# Substitutions in a minibinder designed against a DUF3617 family protein

The target was a DUF3617 family protein from Nitrospira sp.

Target sequence: MQIYPCYWVFTIVSTLAFFPVSNSLAEEAIQQGQWRTTEEVLEMVNPLLAPEMIEKRKSTPMTVEFCVRSNSLETLLGVGKDKHGLCEGPINIGMGKISIQRTCTTGLGKSIQKIDGTYTPTRVERIREDTTDTPKGKIHMKTKAVIERIGGECKP

Starting binder sequence: SEVVEILKEFLKSGTITIETIEKKVKKLKNKDVKKILEDFIKDAKETEGEGAFILLFLLEAAAKQ

This is the structural model for those sequences.
């Protein structure tokens, strides 16, 4: 007589344990088509730029439109395609969440890249943080973006 | 600097692409900075849009006062 209550509880717990997080799932996370990013600056520190340039950058949302052909969120975010071996670190994408932290070594210096956000097949919202040390001090950029599919056909 | 002038042009328009960044980088006179940015442009061309913002940050980090 008590079989059904125990059986349901066991089934629910077992189902929750089988959702793995994998970078392979992230490569099919988004739909193909024409997409647009609008990025705005949340925080900016750059000792290499004049103050008026910093204020202009902080007050200017930047836009890009692009074609998504690969269904890959890593490709969309511009991570994981570094063939020059310049960036290393965890890329965690899955279950509608993005958590990326990489260290990049360049001829311009060592930088830390952090991306946190959420996604659906047609929309990504992310906070991006980039930090680089230079002889004149730290460069830090924190931005917020909405990345959204705006059509099923790519523009030429 | 020549990098700062490139940044001013993008801030005036409010738009960027990997292609428009590449066109401006090709005109850089500083060959060391140009080479570094051209290597990153090759990687960014395998991305689908957000690579342009990575390149923009690198331009900002390459600026000199």
């Amino acid at each position: 007589m008590q079989i059904y209550p125990c059986y349901w509880v066991f089934t629910i717990v077992s189902t929750l344990a089988f959702f793995p997080v994998s970078n392979s799932l992230a490569e099919e996370a988004i739909q193909q088509g024409q997409w647009r990013t609008t990025e705005e600056v949340l925080e900016m520190v750059n000792p290499l730029l004049a103050p008026e340039m910093i204020e202009k950058r902080k007050s200017t949302p930047m836009t890009v439109e692009f074609c998504v052909r690969s269904n890959s969120l890593e490709t969309l975010l511009g991570v994981g395609k570094d063939k020059h071996g310049l960036c290393e670190g965890p890329i965690n994408i899955g279950m509608g969440k993005i958590s990326i932290q990489r260290t990049c070594t360049t001829g311009l210096g060592k930088s830390i890249q952090k991306i946190d956000g959420t996604y659906t097949p047609t929309r990504v919202e992310r906070i991006r943080e980039d930090t680089t040390d230079t002889p004149k001090g730290k460069i830090h950029m924190k931005t917020k973006a909405v990345i959204e599919r705006i059509g099923g056909e790519c523009k030429p | 600097s020549e990098v700062v002038e490139i940044l001013k042009e993008f801030l005036k328009s409010g738009t960027i692409t990997i292609e428009t960044i590449e066109k401006k980088v090709k005109k850089l006179k500083n060959k060391d900075v140009k080479k570094i940015l051209e290597d990153f442009i090759k990687d960014a061309k395998e991305t689908e849009g957000e690579g342009a913002f990575i390149l923009l940050f690198l331009l900002e980090a390459a600026a000199k006062q």

All structures and binding effects described here were computed rather than measured and, however plausible, remain predictions.

## Trial 1: F57K

Phe57, in helix 4 of the binder, lay against target Asp130, Thr132, Ile139 and Met141. When F57K was modeled, the complex was strongly destabilized relative to the starting design, which served as the baseline. Lysine lost these contacts and sat near the like-charged target Arg128, apparently gaining nothing to replace the ring's packing.

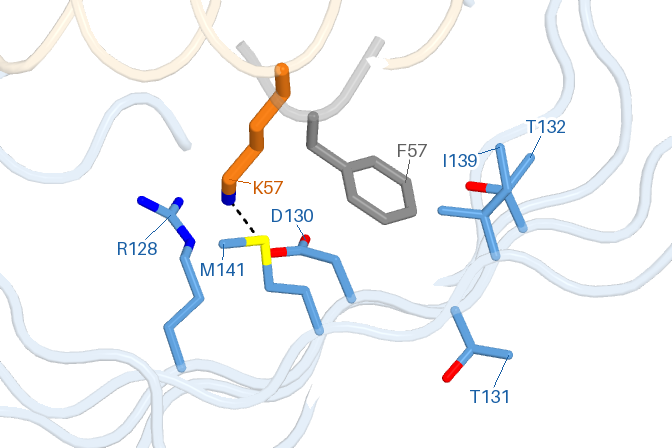
F57K near target Arg128, Asp130, Ile139 and Met141, with the old side chain in gray, the new one in orange and target residues in blue. The close-ups each come from a single predicted structure, whose polar contacts are dashed; only those that persist from model to model count as bonds in the text.

## Trial 2: E60D

Binder Glu60, in helix 4, formed a salt bridge with target Arg57 and a backbone hydrogen bond to target Asn46. The model indicated greatly impaired binding for E60D. Aspartate kept the salt bridge and touched target Met44 and Leu49, but the hydrogen bond disappeared. The shorter side chain may have pulled the backbone out of position.

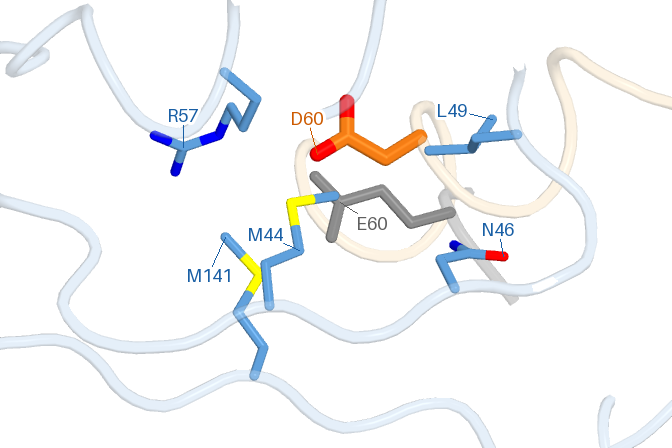
E60D with target Met44, Asn46, Leu49 and Arg57.

## Trial 3: E50Q

Binder Glu50, in helix 4, formed a salt bridge with target Arg126, hydrogen-bonded to target Thr37 and the Leu76 backbone, and contacted Leu76, Leu77 and Ile147. For this binder, E50Q was predicted to hinder binding severely. Glutamine only grazed the target. Because it resembles glutamate in size, the missing charge was the likely cause.

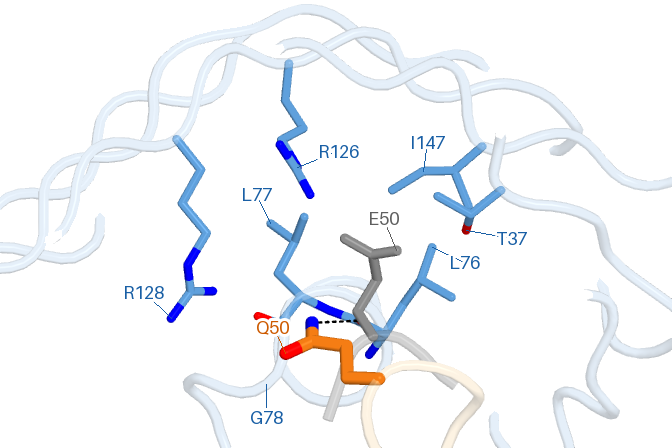
E50Q with target Thr37, Leu76, Leu77 and Arg126.

## Trial 4: F53R

Binder Phe53, in helix 4, rested on target strand residues Thr37, Glu39, Met62 and Val64. When F53R was modeled, the complex became far less stable. Arginine formed a salt bridge with target Glu39 but left the other three residues, suggesting that an ion pair could not replace the ring's nonpolar coverage.

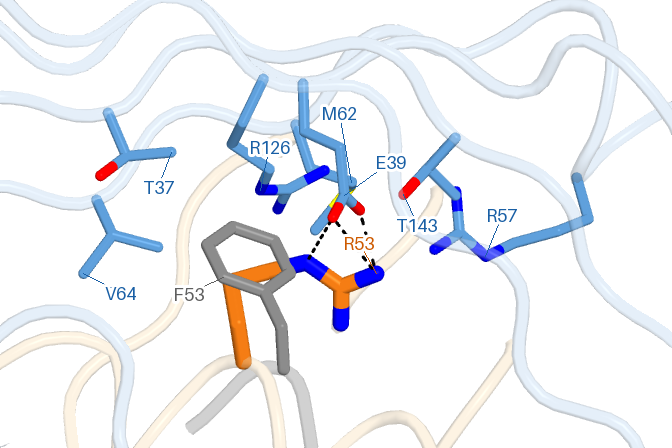
F53R with target Thr37, Glu39, Met62 and Val64.

## Trial 5: E50S

E50S replaced the binder glutamate that paired with target Arg126. Modeled binding was greatly impaired. Serine still touched target Leu76 and hydrogen-bonded to its backbone, but it was neutral and probably too short to reach the other partners.

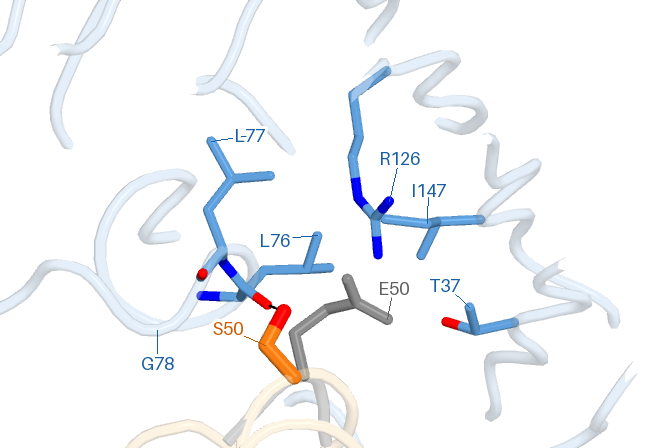
E50S with target Thr37, Leu76 and Arg126.

## Trial 6: F57Y

F57Y added a hydroxyl to the binder ring facing target Asp130, Thr132, Ile139 and Met141. The substitution was predicted to be roughly binding-neutral and was not retained. Tyrosine hydrogen-bonded to target Thr132 and kept the other three contacts. The ring probably preserved the packing, while the new bond offered no evident advantage.

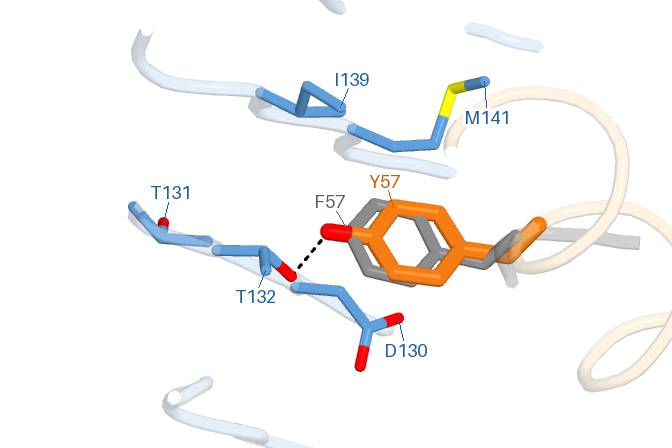
F57Y with target Asp130, Thr132, Ile139 and Met141.

## Trial 7: G49D

Binder Gly49, near the start of helix 4, made only glancing contact with target Val64 and Phe66. When G49D was modeled, the complex was severely destabilized. No reliable pose emerged, so new contacts could not be assigned. A side chain, particularly a charged one, may not have fitted beside this nonpolar surface.

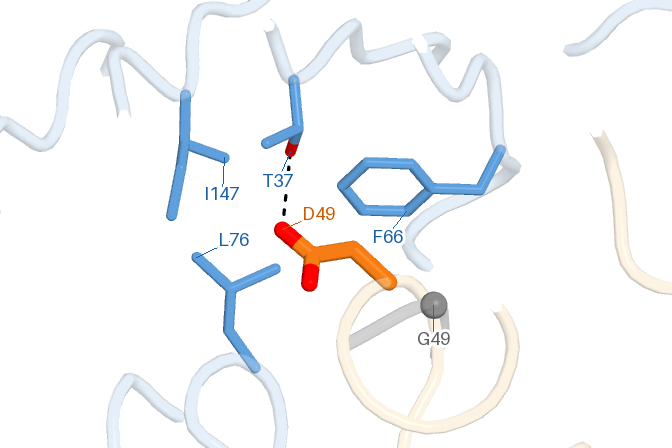
G49D with target Thr37, Phe66, Leu76 and Ile147.

## Trial 8: E50T

E50T placed a short, branched residue where binder Glu50 had reached target Thr37 and Arg126. The model indicated much weaker binding. Threonine contacted target Leu77 and Gly78 without forming polar bonds. Like glutamine and serine, it lacked the salt bridge, again pointing to a need for negative charge.

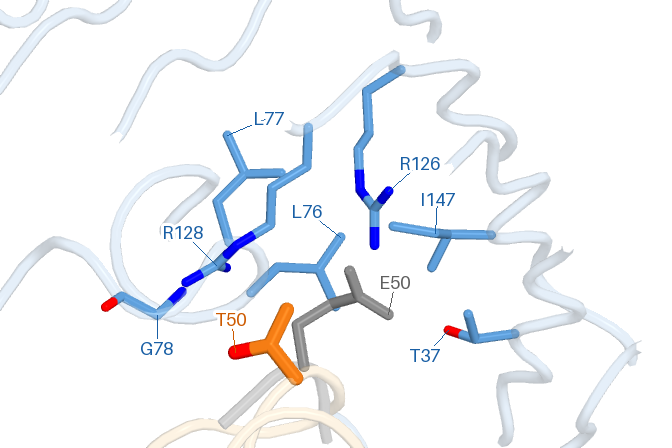
E50T with target Thr37, Leu77, Gly78 and Arg126.

## Trial 9: T47L

Binder Thr47, in the loop preceding helix 4, touched target Gly78. T47L was predicted to hinder binding. Leucine kept that contact, but binder Ile36 and Phe40 in helix 3 lost their contacts with target Thr106, Gly107 and Leu108. The local contacts did not explain the result, although the bulkier residue may have altered how the binder sat.

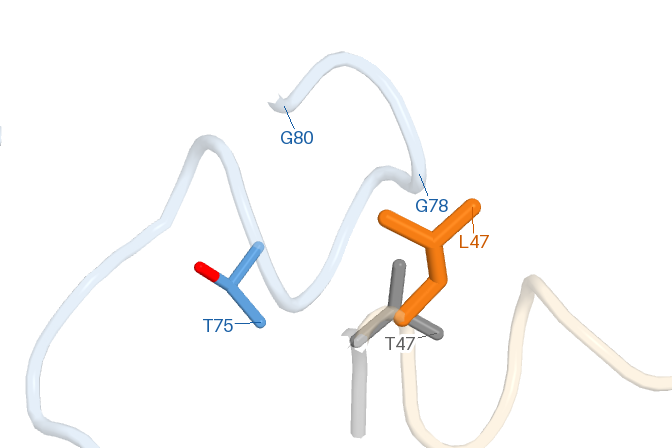
T47L with target Thr75, Gly78 and Gly80.

## Trial 10: G49M

G49M introduced a long nonpolar side chain where binder Gly49 had skimmed target Val64 and Phe66. The modeled complex was strongly destabilized. The binder shifted, helix 3 lost contacts, and methionine only brushed target Phe66, Thr75, Leu76 and Gly78. Together with G49D, this suggested a shortage of space at the position.

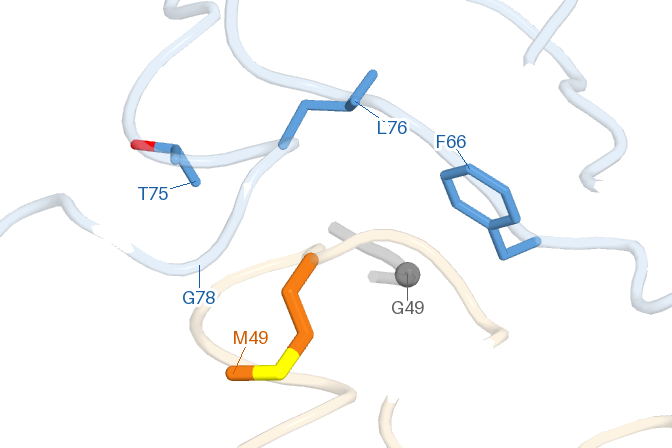
G49M with target Phe66, Thr75, Leu76 and Gly78.

## Trial 11: F57D

F57D exchanged the binder ring covering target Ile139 and Met141 for a small acid. The model indicated greatly impaired binding. Aspartate scarcely reached target Arg57 and Met141. It was probably too short to fill the site, and its charge was poorly suited to the neighboring target Asp130.

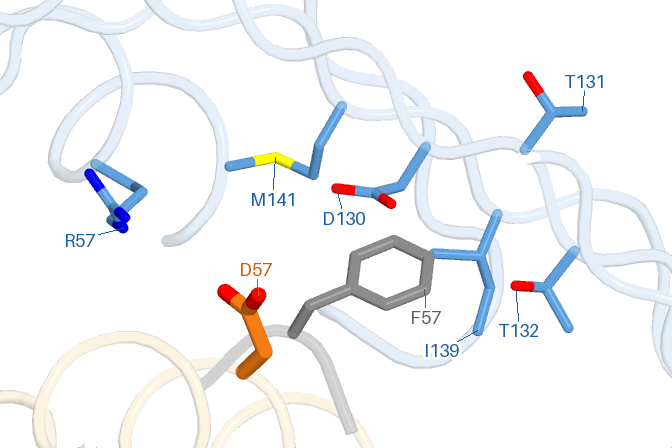
F57D with target Arg57, Asp130, Ile139 and Met141.

## Trial 12: L56Y

Binder Leu56, in helix 4, was in marginal contact with target Arg57 and Met62. For this binder, L56Y was predicted to hinder binding. Tyrosine made fuller contact with both residues, so the contacts did not account for the decline.

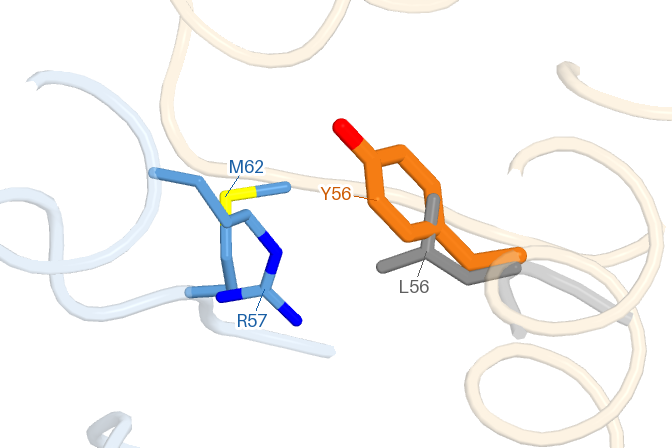
L56Y with target Arg57 and Met62.

## Trial 13: E48L

Binder Glu48, the first residue of helix 4, contacted target Val68 and Thr75 and hydrogen-bonded to target Ser70 and the backbones of Arg69, Ser70 and Thr75. When E48L was modeled, the complex was destabilized. Leucine lay against target Phe66, Val68 and Leu76, but this packing apparently did not offset the lost hydrogen bonds.

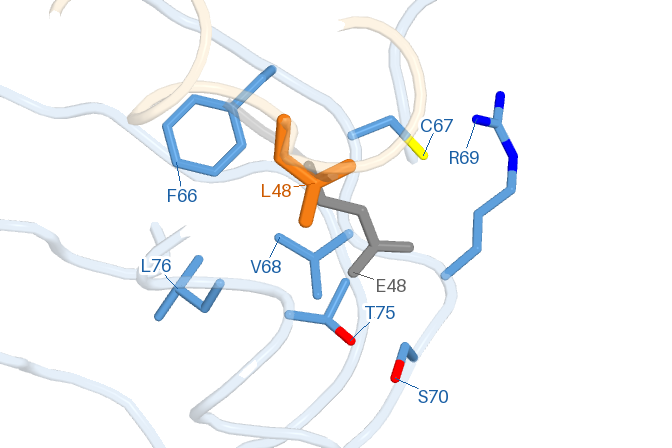
E48L with target Phe66, Val68, Ser70, Thr75 and Leu76.

## Trial 14: E48P

E48P replaced the same binder glutamate, with its hydrogen bonds to target Arg69, Ser70 and Thr75. The model indicated improved binding, and this variant became the baseline. Proline contacted only target Phe66, and binder Glu50 lost its contacts with target Thr37, Leu76 and Ile147. The contacts therefore did not explain the gain. Proline is often favorable at the start of a helix and may have fixed the backbone in a way that leucine could not.

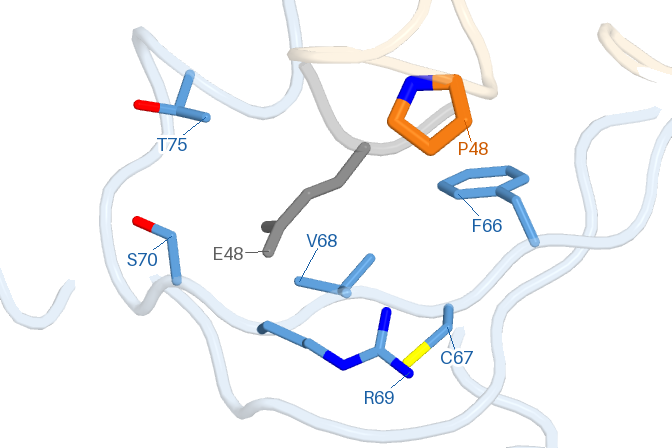
E48P with target Phe66, Val68, Ser70 and Thr75.

## Trial 15: F53P

F53P, made on the E48P baseline, removed the binder ring spanning target Thr37, Glu39, Met62 and Val64. It was predicted to hinder binding severely. Proline touched only target Glu39, and binder Ile16 lost its backbone hydrogen bond to target Thr63. As with arginine, the lost coverage probably mattered, and proline this far into the helix may also have distorted it.

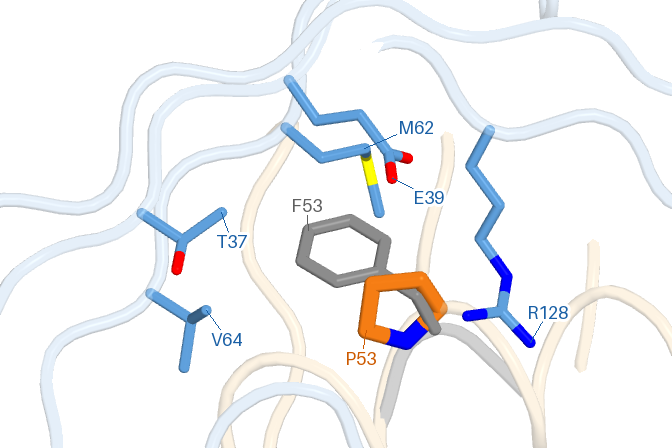
F53P with target Thr37, Glu39, Met62 and Val64.

## Trial 16: I16V

Binder Ile16, a loop residue, formed a backbone-to-backbone hydrogen bond with target Thr63. When I16V was modeled, the complex lost stability. Valine touched target Met62, but the hydrogen bond was absent. The smaller side chain may have changed how the loop aligned with the target strand.

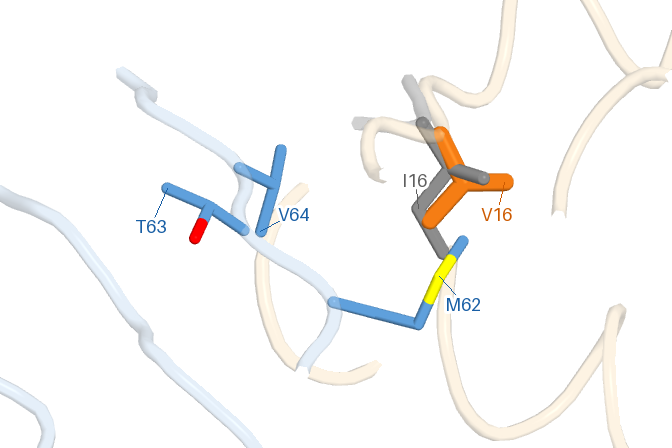
I16V with target Met62, Thr63 and Val64.

## Trial 17: L58V

Binder Leu58, in helix 4, lay against target Leu108. The model indicated improved binding for L58V, and E48P+L58V became the baseline. Valine kept the contact, while binder Phe40 and Phe57 now also reached target Leu108, and binder Leu56 met target Arg57. Although binder Asp43 lost a hydrogen bond to target His84, the smaller residue may have let Leu108 settle into a closer nonpolar cluster.

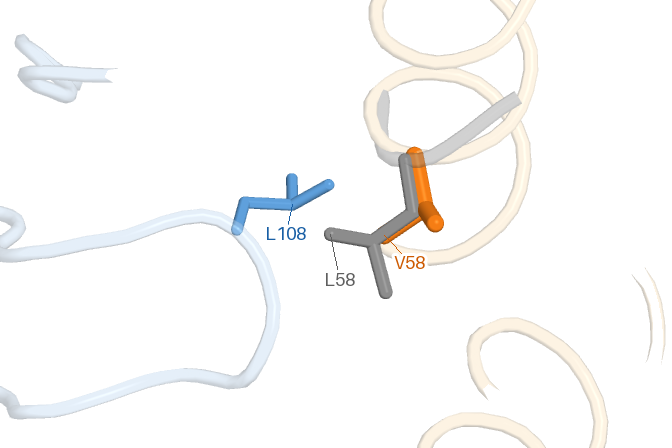
L58V with target Leu108.

## Trial 18: F57R

In the E48P+L58V baseline, binder Phe57 contacted target Leu108, Asp130, Thr132, Ile139 and Met141. F57R was predicted to be approximately binding-neutral and was not retained. Arginine formed salt bridges with target Glu39 and Asp130 and a hydrogen bond to target Thr143, despite lying near target Arg126 and Arg128. These bonds, which lysine had not made on the earlier baseline, plausibly compensated for the lost ring.

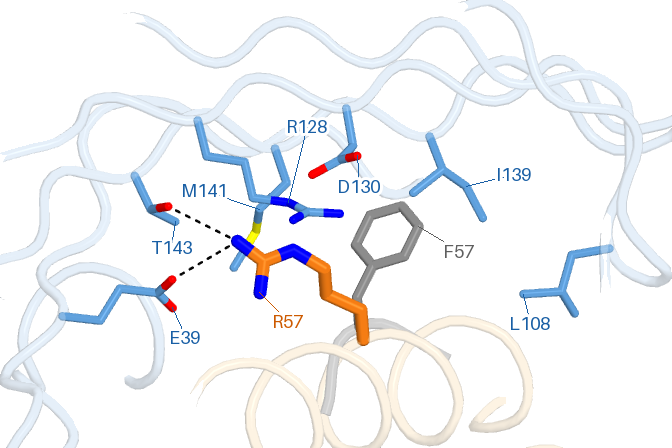
F57R with target Glu39, Arg128, Asp130, Met141 and Thr143.

## Trial 19: L11A

Binder Leu11, in helix 1, rested against target Lys56, Arg57 and Thr60. When L11A was modeled, the complex was strongly destabilized, and the baseline stood. Alanine reached only target Lys56, and the contacts of binder Phe40 with target Leu108 and binder Leu56 with target Arg57 were lost. Leucine's bulk probably helped to seat the binder.

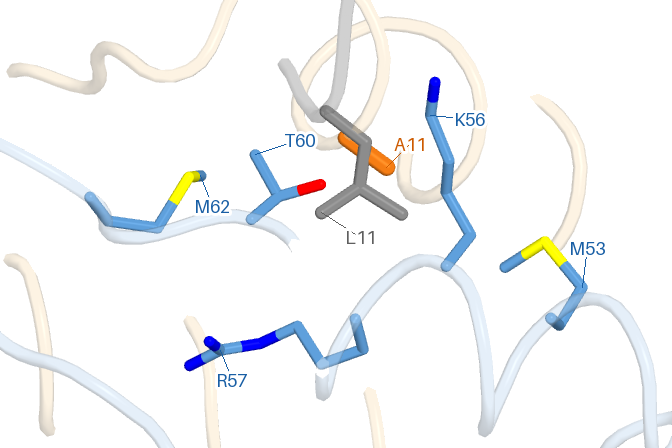
L11A with target Lys56, Arg57 and Thr60.

## Final design

The best design carried E48P+L58V. Its interface was modeled with confidence, and its predicted binding was far better than that of the starting design.

Final binder sequence: SEVVEILKEFLKSGTITIETIEKKVKKLKNKDVKKILEDFIKDAKETPGEGAFILLFVLEAAAKQ

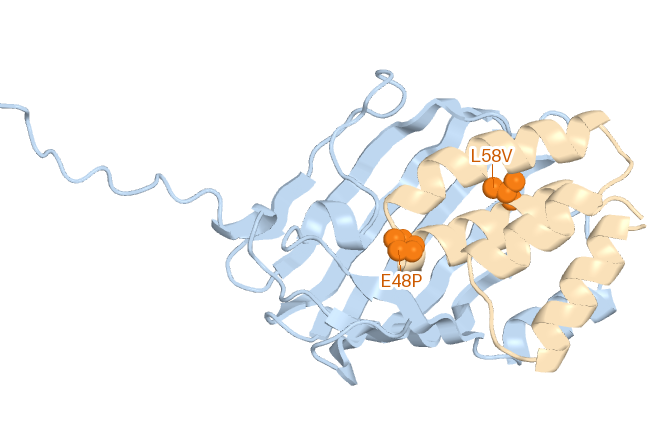
The final complex, with the target in pale blue, the binder in pale orange and the side chains that differ from the start as orange spheres.

## What the predictions favored

The modeled interface rested mainly on binder helix 4. The predictions favored an acid at position 50, where glutamate paired with target Arg126 and Arg128 in the final design, and phenylalanine at 53 over target Thr37, Glu39, Met62 and Val64. Position 57 needed either an aromatic ring against target Ile139 and Met141 or an arginine bonded to the nearby acids. At 60, glutamate was preferred to aspartate beside target Arg57 and Asn46.

Compact residues suited other binder positions: proline at the helix start (48), glycine at 49, and valine at 58 against target Leu108. Outside helix 4, the predictions favored Leu11 against target Lys56, Arg57 and Thr60, Ile16 with its backbone bonded to target Thr63, and Thr47 beside target Gly78.

The changes to avoid, according to the predictions, were neutralizing Glu50, removing the ring at 53, placing lysine or aspartate at 57 or leucine at 48, shortening residues 11, 16 or 60, and adding bulk at 47, 49 or 56.